A lone tryptophan, set in a strand among acidic neighbours, marks this binding site on a YheU family protein from Pseudomonadota. The binder is a nanobody. All structures and binding outcomes here are computed, and only experiments could confirm them.

The target's sequence is: MAAFLDIPPLALSEEALEGLLEEFASRDGTDYGERERSLAEKVADLRSQLTRGELCLLFDQDSETWDLCPREEAHRLLQTQESPGDS

The starting nanobody is: EVQLVESGGGVVQPGGSLRLSCAASGFTIEFINMYWYRQAAGIERELIAAIRVFKPIYYVDSVKGRFTISRDNSENTMYLQMNSLRAEDTGLYYCARFLKFRIRWGNLPTSETSWGQGTLVTVSS

Predicted complex (target, then binder):
């Protein structure tokens, strides 16, 4: 059973957030049909979605895995896991 | 490309000190799990210290109190301060990163493991 942390983007330094988003953008596999748009452009798009709340940044403590997750899915995951007090 | 380069190894007398560095490039170390391993001749690599995301710093019992792991995010470098060195600390020291993250259209986490080439520490009189 996974224990997700909801990580507000502002809790990370600008450099760390950018680095994580670069990892997601470079492995997203959606860079279709082009020599790739700049990594900065992809990262800016992800950061915009985080800022607007369309994506949530989660950290799964059990698997030590970072997850950029759509808002609806993130809310469902956070609500279905046990209360933070139950661990 | 992701690279890890260890430095700072050398020959030292028992009781001496060394500071190892692990310079990282191709990624930012701040929110990445980072590890020090060592390998003595004829033995498998042993995890000795780790800085983990949202967890306490880890040390194996044999080095606790003598070794200190740290990092400098501005220089993107991890360190291992080794004090009170003993003959059994002799070996090749490696740093490593282990990063896991979920790709949105797949359900399985993607794992990446990167190792440095190692730096030799010899403790002998």
């Amino acid at each position: 059973m996974a224990a997700f942390l909801d990580i507000p983007p502002l809790a990370l330094s600008e450099e760390a957030l950018e680095g994580l988003l670069e990892e997601f953008a470079s492995r997203d596999g959606t860079d279709y049909g082009e020599r790739e748009r700049s990594l900065a452009e992809k990262v800016a798009d992800l950061r915009s979605q985080l800022t607007r709340g369309e994506l949530c940044l989660l950290f799964d403590q059990d698997s030590e895995t970072w997850d950029l997750c759509p808002r609806e899915e993130a809310h469902r995951l956070l609500q279905t896991q046990e209360s933070p007090g139950d661990s | 490309e992701v690279q890890l380069v260890e430095s700072g190894g050398g020959v030292v007398q028992p009781g001496g000190s060394l500071r190892l560095s692990c310079a990282a490039s191709g990624f930012t170390i701040e929110f990445i799990n980072m590890y020090w391993y060592r390998q003595a001749a004829g033995i498998e690599r042993e995890l000795i210290a780790a800085i983990r995301v949202f967890k306490p710093i880890y040390y194996v019992d044999s080095v606790k109190g003598r070794f200190t792991i740290s990092r400098d995010n501005s220089e993107n470098t991890m360190y291992l301060q080794m004090n009170s060195l003993r003959a059994e600390d002799t070996g090749l020291y490696y740093c490593a990163r282990f990063l896991k993250f979920r790709i949105r259209w797949g359900n399985l986490p993607t794992s990446e493991t990167s190792w440095g080439q190692g730096t030799l520490v010899t403790v002998s009189s």

Numbering runs sequentially along each chain, with no antibody scheme. The tryptophan is the target's Trp66. Each round mutates the incumbent, the best design so far, in its binding loops, CDR1 to CDR3.

Might the T28N and F31G variant be expected to bind more poorly than the start? Yes, poorer binding is expected. In the binder's CDR1, Phe31 rests against the target's Leu12, Ala16 and Trp66, while Thr28 grazes target Glu15. The variant cannot be placed reliably. Glycine probably leaves a hydrophobic patch uncovered, but either mutation could be responsible.

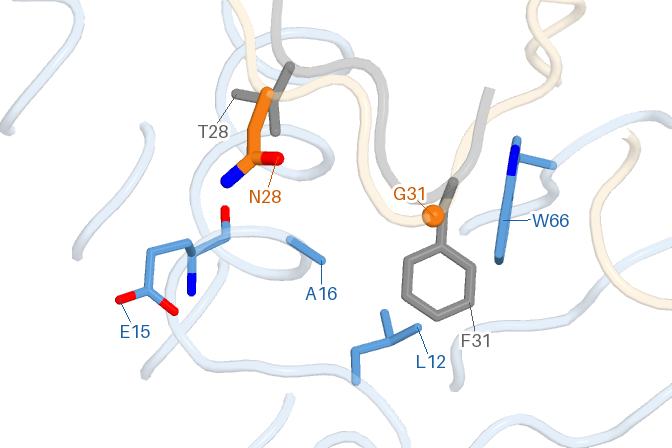
F31G and T28N near target Leu12, Glu15, Ala16 and Trp66, with old side chains gray, new ones orange and target residues blue. The close-ups each come from a single predicted structure, whose polar contacts are dashed; a bond that most other predictions lack is treated as absent in the text.

Should N33Y with R102E bind worse than the incumbent? Yes, it is predicted to bind far worse. Asn33 in CDR1 hydrogen-bonds to the target's Glu64. Arg102 in CDR3 lies against target Thr65, pairs backbones with Trp66 and forms a salt bridge with Asp67. No convincing complex emerges for the variant. Glutamate would plausibly repel Asp67, though the bulky tyrosine may also contribute.

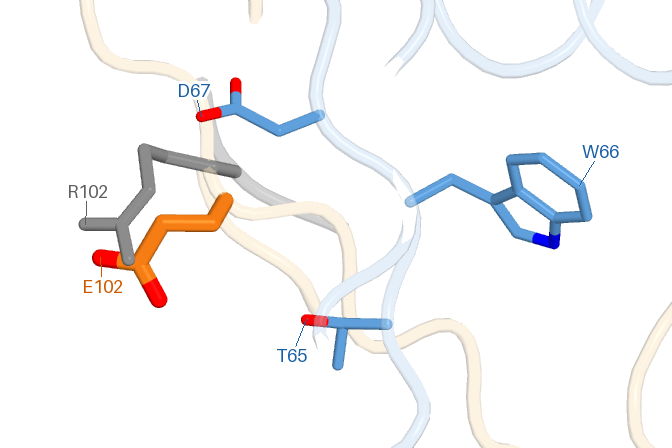
R102E beside target Thr65, Trp66 and Asp67.

Does I103L favour or disfavour binding? It is predicted to do neither. Ile103 in CDR3 leans on the target's Arg27, and leucine keeps that contact while also reaching Phe24. These similarly sized hydrophobic side chains seem interchangeable here, and the start remains the incumbent.

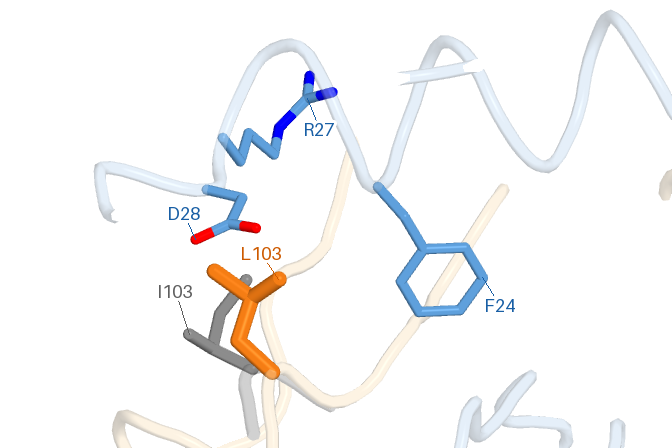
I103L with target Phe24, Arg27 and Asp28.

How would F54Q with K100N change the interaction? It would weaken it, by prediction. Phe54 in CDR2 nestles among the target's Leu5, Ile7, Phe59 and Trp66. Lys100 in CDR3 lies along target Thr65 and pairs backbones with Trp66. The variant's placement is uncertain. Polar glutamine seems ill suited to that hydrophobic cluster, but this round cannot separate the mutations.

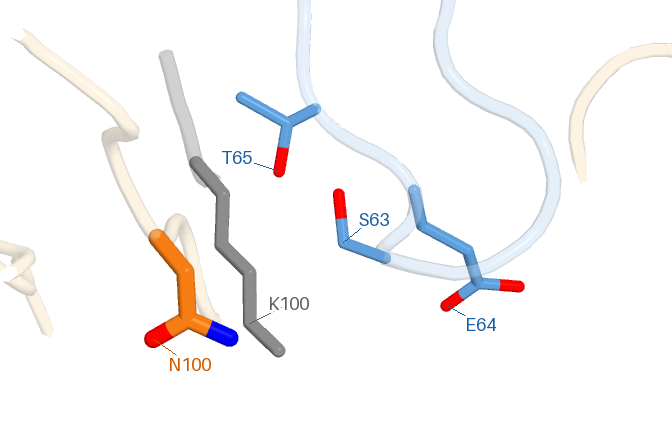
K100N, laid onto the earlier design's pose, near target Ser63, Glu64 and Thr65.

Might K100E alone be expected to bind more poorly? Yes, weaker binding is expected, with no dependable structure to show whether the contacts with target Thr65 and Trp66 survive. The mutation reverses a charge near the target's Glu64, so repulsion is a reasonable inference.

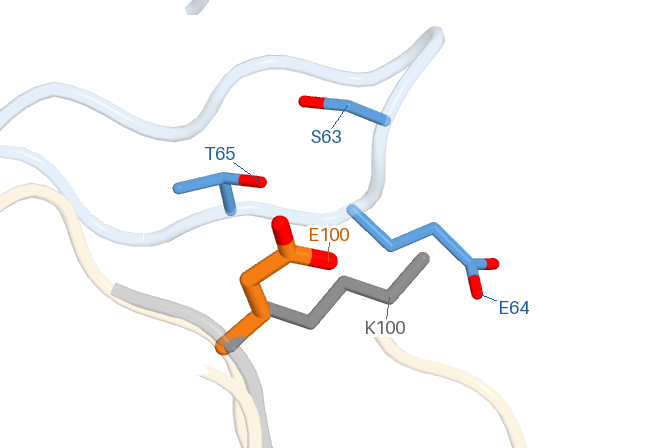
K100E beside target Ser63, Glu64 and Thr65.

In deciding what to keep, should we expect G106L to bind worse than the incumbent? No, it is predicted to bind better. Gly106 in CDR3 has no lasting contact, and leucine only brushes the target's Arg27, Asp28 and Thr30. Elsewhere, binder Arg102 gains a backbone hydrogen bond to target Leu68, binder Ile103 meets target Phe24, and binder Arg104 meets target Asp67. Replacing flexible glycine may settle the loop against the target's strand. G106L is carried forward.

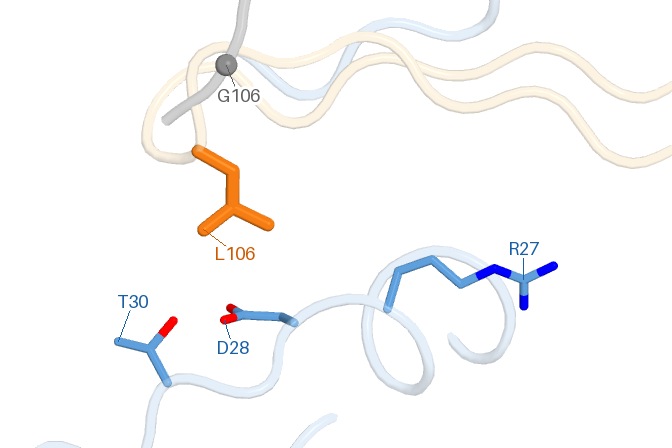
G106L near target Arg27, Asp28 and Thr30.

Does F54D favour or disfavour binding? It strongly disfavours predicted binding. The binder gives up the ring that fits among target Leu5, Ile7, Phe59 and Trp66, and no reliable arrangement is found. Burying a charged carboxylate among these nonpolar side chains is probably costly.

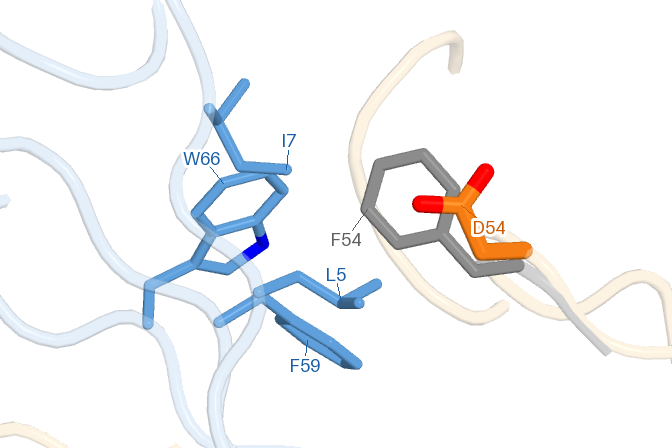
F54D, laid onto the earlier design's pose, among target Leu5, Ile7, Phe59 and Trp66.

How would K100Y change the interaction? It is predicted to weaken it. Tyrosine keeps lysine's packing against target Thr65 and its backbone bond to Trp66, and binder Leu106 even gains contact with target Asp28. The contacts do not explain the decline.

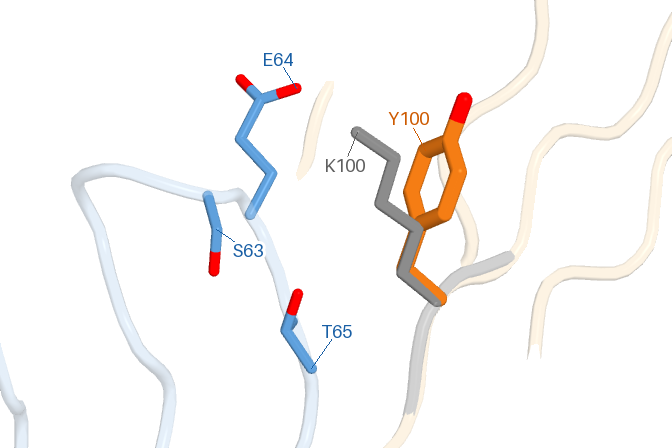
K100Y alongside target Ser63, Glu64 and Thr65.

Might F31L be expected to bind more poorly? No, similar binding is expected. Leucine preserves the packing against target Leu12, Ala16 and Trp66 and the backbone hydrogen bond to Trp66, and it also reaches Leu20. This patch apparently needs no aromatic ring, though the incumbent keeps Phe31.

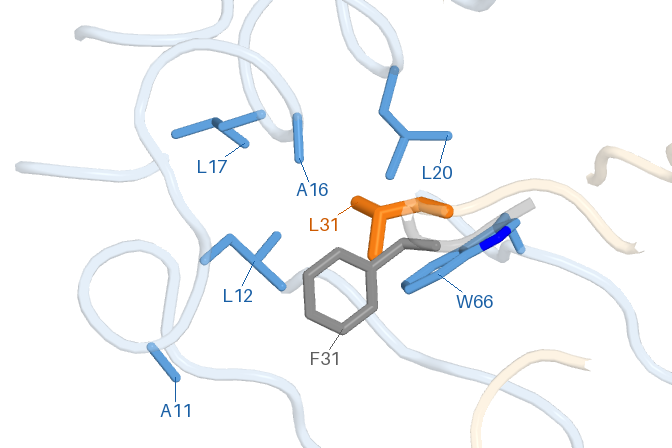
F31L among target Leu12, Ala16, Leu20 and Trp66.

Should R97E bind worse than the incumbent? Yes, far worse in the prediction. Arg97, at the base of CDR3, forms a salt bridge with the target's helical Glu23, despite lying near the like-charged target Arg27. The variant has no trustworthy placement. Turning attraction to Glu23 into repulsion probably outweighs any relief near Arg27.

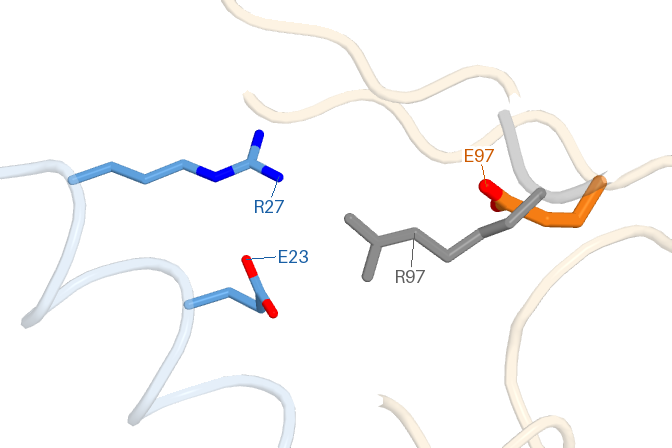
R97E with target Glu23 and Arg27.

Does F54W favour or disfavour binding? It sharply disfavours computed binding, and the complex becomes uncertain. Tryptophan is aromatic too, but its larger ring may not fit where phenylalanine meets target Leu5, Ile7, Phe59 and Trp66. Shape seems to matter here along with hydrophobicity.

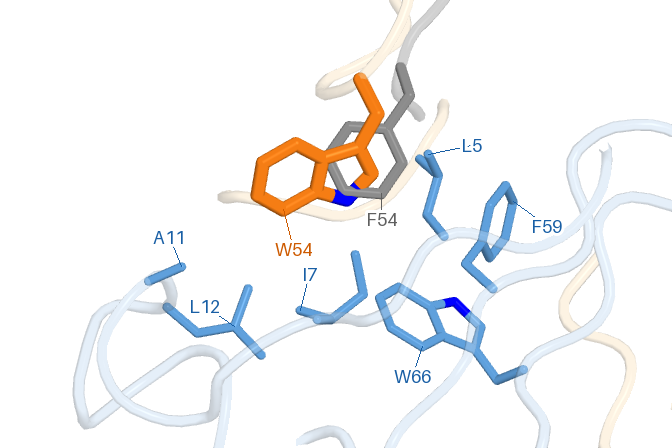
F54W among target Leu5, Ile7, Leu12, Phe59 and Trp66.

How would T28G change the interaction? It is expected to weaken it greatly. The binder's Thr28 only skims target Glu15, Ala16 and Gly19, yet the variant cannot be positioned with confidence. Such light contacts hardly explain the loss, so threonine may help hold CDR1 in shape.

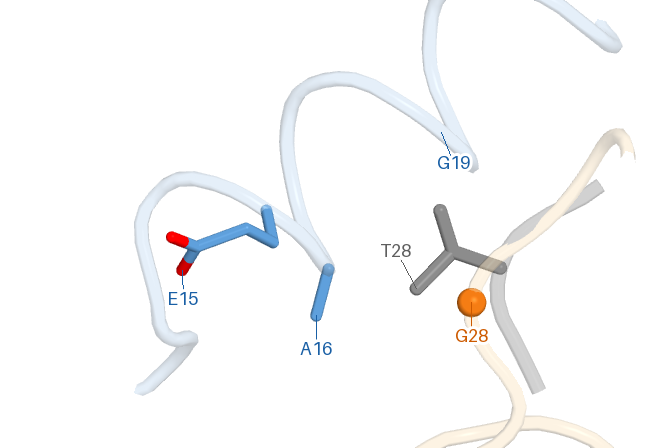
T28G near target Glu15, Ala16 and Gly19.

Might F31W with R104I be expected to bind more poorly? Yes, poorer binding is expected. Tryptophan in CDR1 retains target Leu12 and Trp66 but loses Ala16. Arg104 in CDR3 lies across target Asp67, Cys69 and Pro70, with a salt bridge to Asp67 and a backbone bond to Leu68, whereas isoleucine touches only Cys69. Binder Arg102 also loses its bond to target Leu68, and binder Trp105 leaves target Leu46. A looser hold on the strand is a plausible cause, but neither mutation is tested alone.

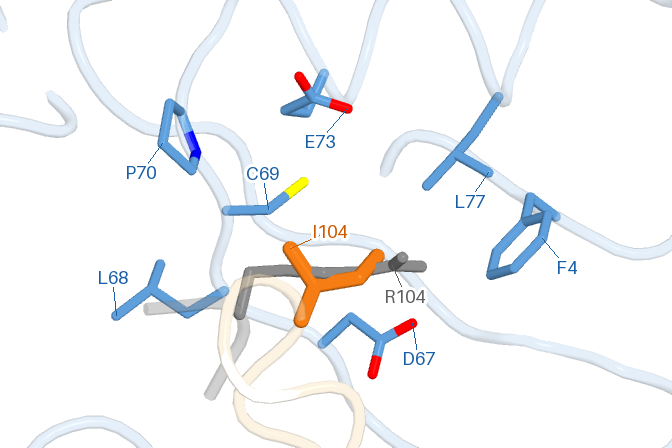
R104I beside target Asp67, Leu68, Cys69, Pro70 and Glu73.

Should T28H with L99K bind worse than the incumbent? Yes, much worse binding is predicted, with no credible complex. The binder's Thr28 lightly touches the target's helix, and Leu99 in CDR3 rests against target Glu23. Lysine might seem a natural partner for that acid, but its own effect is hidden, since replacing Thr28 alone can be very damaging.

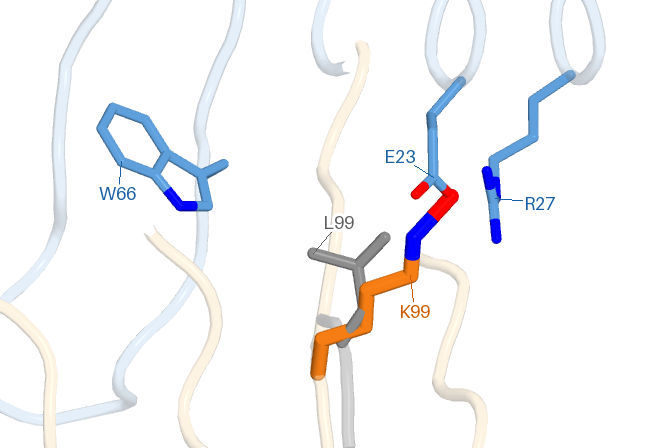
L99K near target Glu23, Arg27 and Trp66.

Does F101L favour or disfavour binding? It favours predicted binding. Phe101 in CDR3 contacts the target's Glu23, Phe24, Arg27 and Trp66, and leucine keeps all but Trp66. Binder Glu112 also stops packing against target Arg27 and nears the like-charged Glu23. These changes do not explain the gain, though leucine's shape may sit more comfortably against the helix. F101L joins G106L in the incumbent.

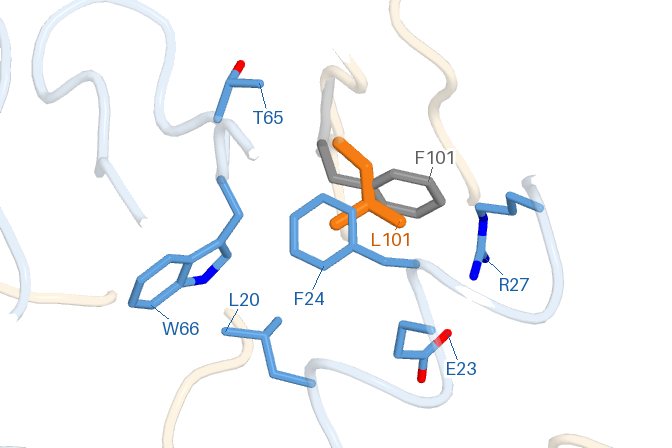
F101L with target Glu23, Phe24, Arg27 and Trp66.

How would L101I with I103R change the interaction? It would weaken the modelled interaction. Isoleucine at 101 meets the same helix residues as leucine, while arginine at 103 keeps target Phe24 and adds a salt bridge to Asp28. Binder Thr110 gains a hydrogen bond to target Arg27, but binder Arg104 loses a salt bridge to target Glu73, and binder Trp105 a hydrogen bond to target Asp28. The new bonds may not repay those lost, and either mutation could be at fault.

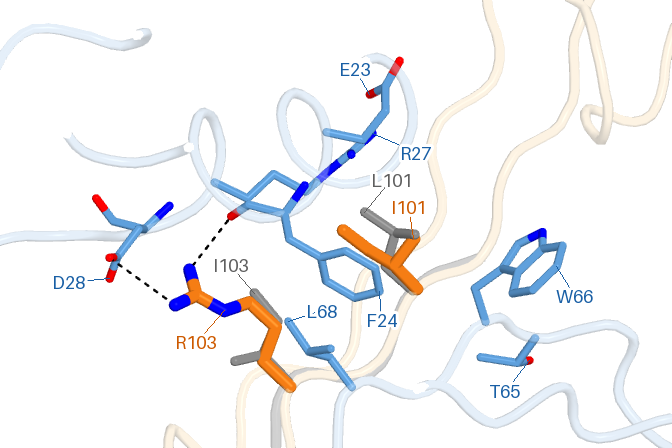
L101I and I103R near target Glu23, Phe24, Arg27 and Asp28.

Might F98K with P109Y be expected to bind more poorly? No, it is expected to bind far better. Neither original CDR3 residue holds a steady contact, nor does the new Lys98, but Tyr109 settles against target Thr65. The binder's Lys100, Trp105 and Leu106 gain packing with target Glu64, Pro70 and Asp28, respectively. Meanwhile, binder Arg102 gives up target Thr65 and a salt bridge to Asp60, and Trp105 loses its bond to Asp28. Exchanging rigid proline for tyrosine may let the loop reseat itself, but Lys98 could matter too. Both mutations enter the incumbent.

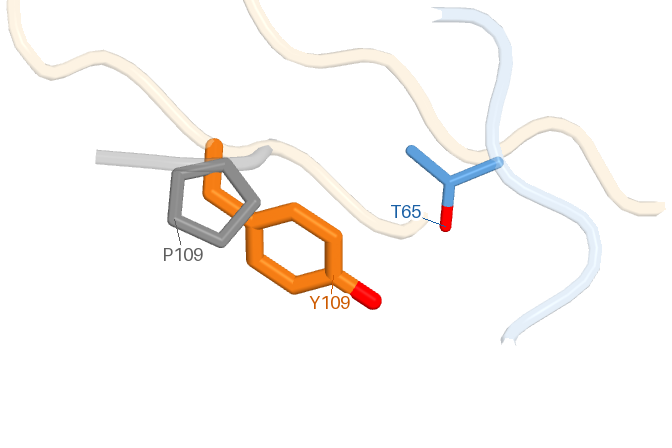
P109Y beside target Thr65.

Should Y35N with K100N bind worse than this incumbent? No, about the same by prediction. The binder's Tyr35 in CDR1 just grazes target Glu64, and asparagine there has no steady partner. At position 100, asparagine loses packing against target Glu64 but hydrogen-bonds to its backbone, keeping the links to Ser63, Thr65 and Trp66. A positive charge seems dispensable here, which points tentatively to F54Q in the earlier pairing. Neither mutation is kept.

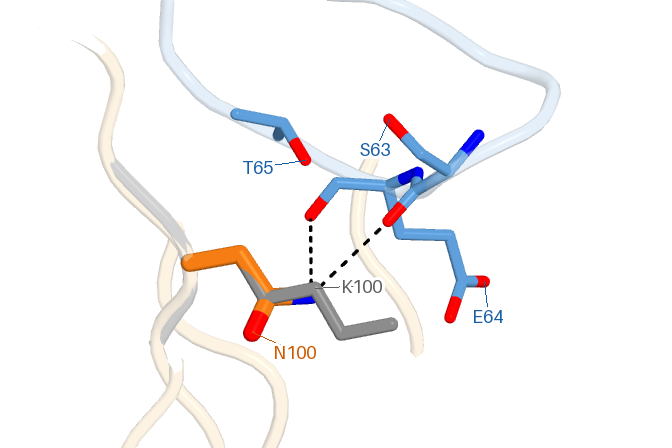
K100N with target Ser63, Glu64 and Thr65.

Does F31I favour or disfavour binding? It is expected to do neither. Isoleucine trades target Leu12 for Leu20 while retaining Ala16 and Trp66. The binder's Val53 and Leu101 gain contact with Trp66, and its Lys100 loses packing with target Glu64. Another medium-sized hydrophobic residue apparently serves equally well, and the incumbent stands.

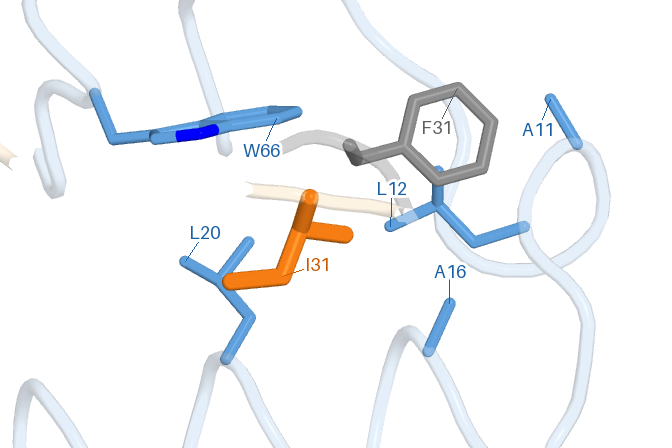
F31I among target Leu12, Ala16, Leu20 and Trp66.

The best design overall carries F98K, F101L, G106L and P109Y. Its interface is modelled with confidence, and it is predicted to bind far better than the start.

Its sequence is: EVQLVESGGGVVQPGGSLRLSCAASGFTIEFINMYWYRQAAGIERELIAAIRVFKPIYYVDSVKGRFTISRDNSENTMYLQMNSLRAEDTGLYYCARKLKLRIRWLNLYTSETSWGQGTLVTVSS

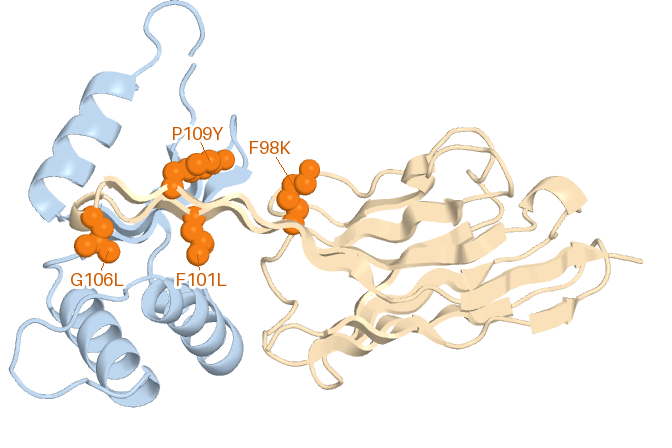
The whole final complex, with the target pale blue, the binder pale orange and side chains that differ from the start as orange spheres.

The predictions favour a binder that covers the hydrophobic surface around the target's Trp66. Binder position 54 does best with phenylalanine, and both aspartate and tryptophan fare far worse. Position 31 accepts phenylalanine, leucine or isoleucine, while nearby Thr28 is worth keeping despite its light contact.

Along the target's strand, they favour CDR3 backbone pairing with Trp66 and Leu68, supported by arginines at binder positions 102 and 104 facing target Asp67. Position 100 suits lysine and apparently asparagine, but neither glutamate nor tyrosine. Against the target's helix, they favour binder Arg97 opposite Glu23, leucine at 101, and isoleucine or leucine at 103. Leu106 and the pair Lys98 and Tyr109 complete the preferred loop. The main things to avoid are acidic side chains facing the target's own acids, charge or extra bulk at position 54, and glycine at position 28.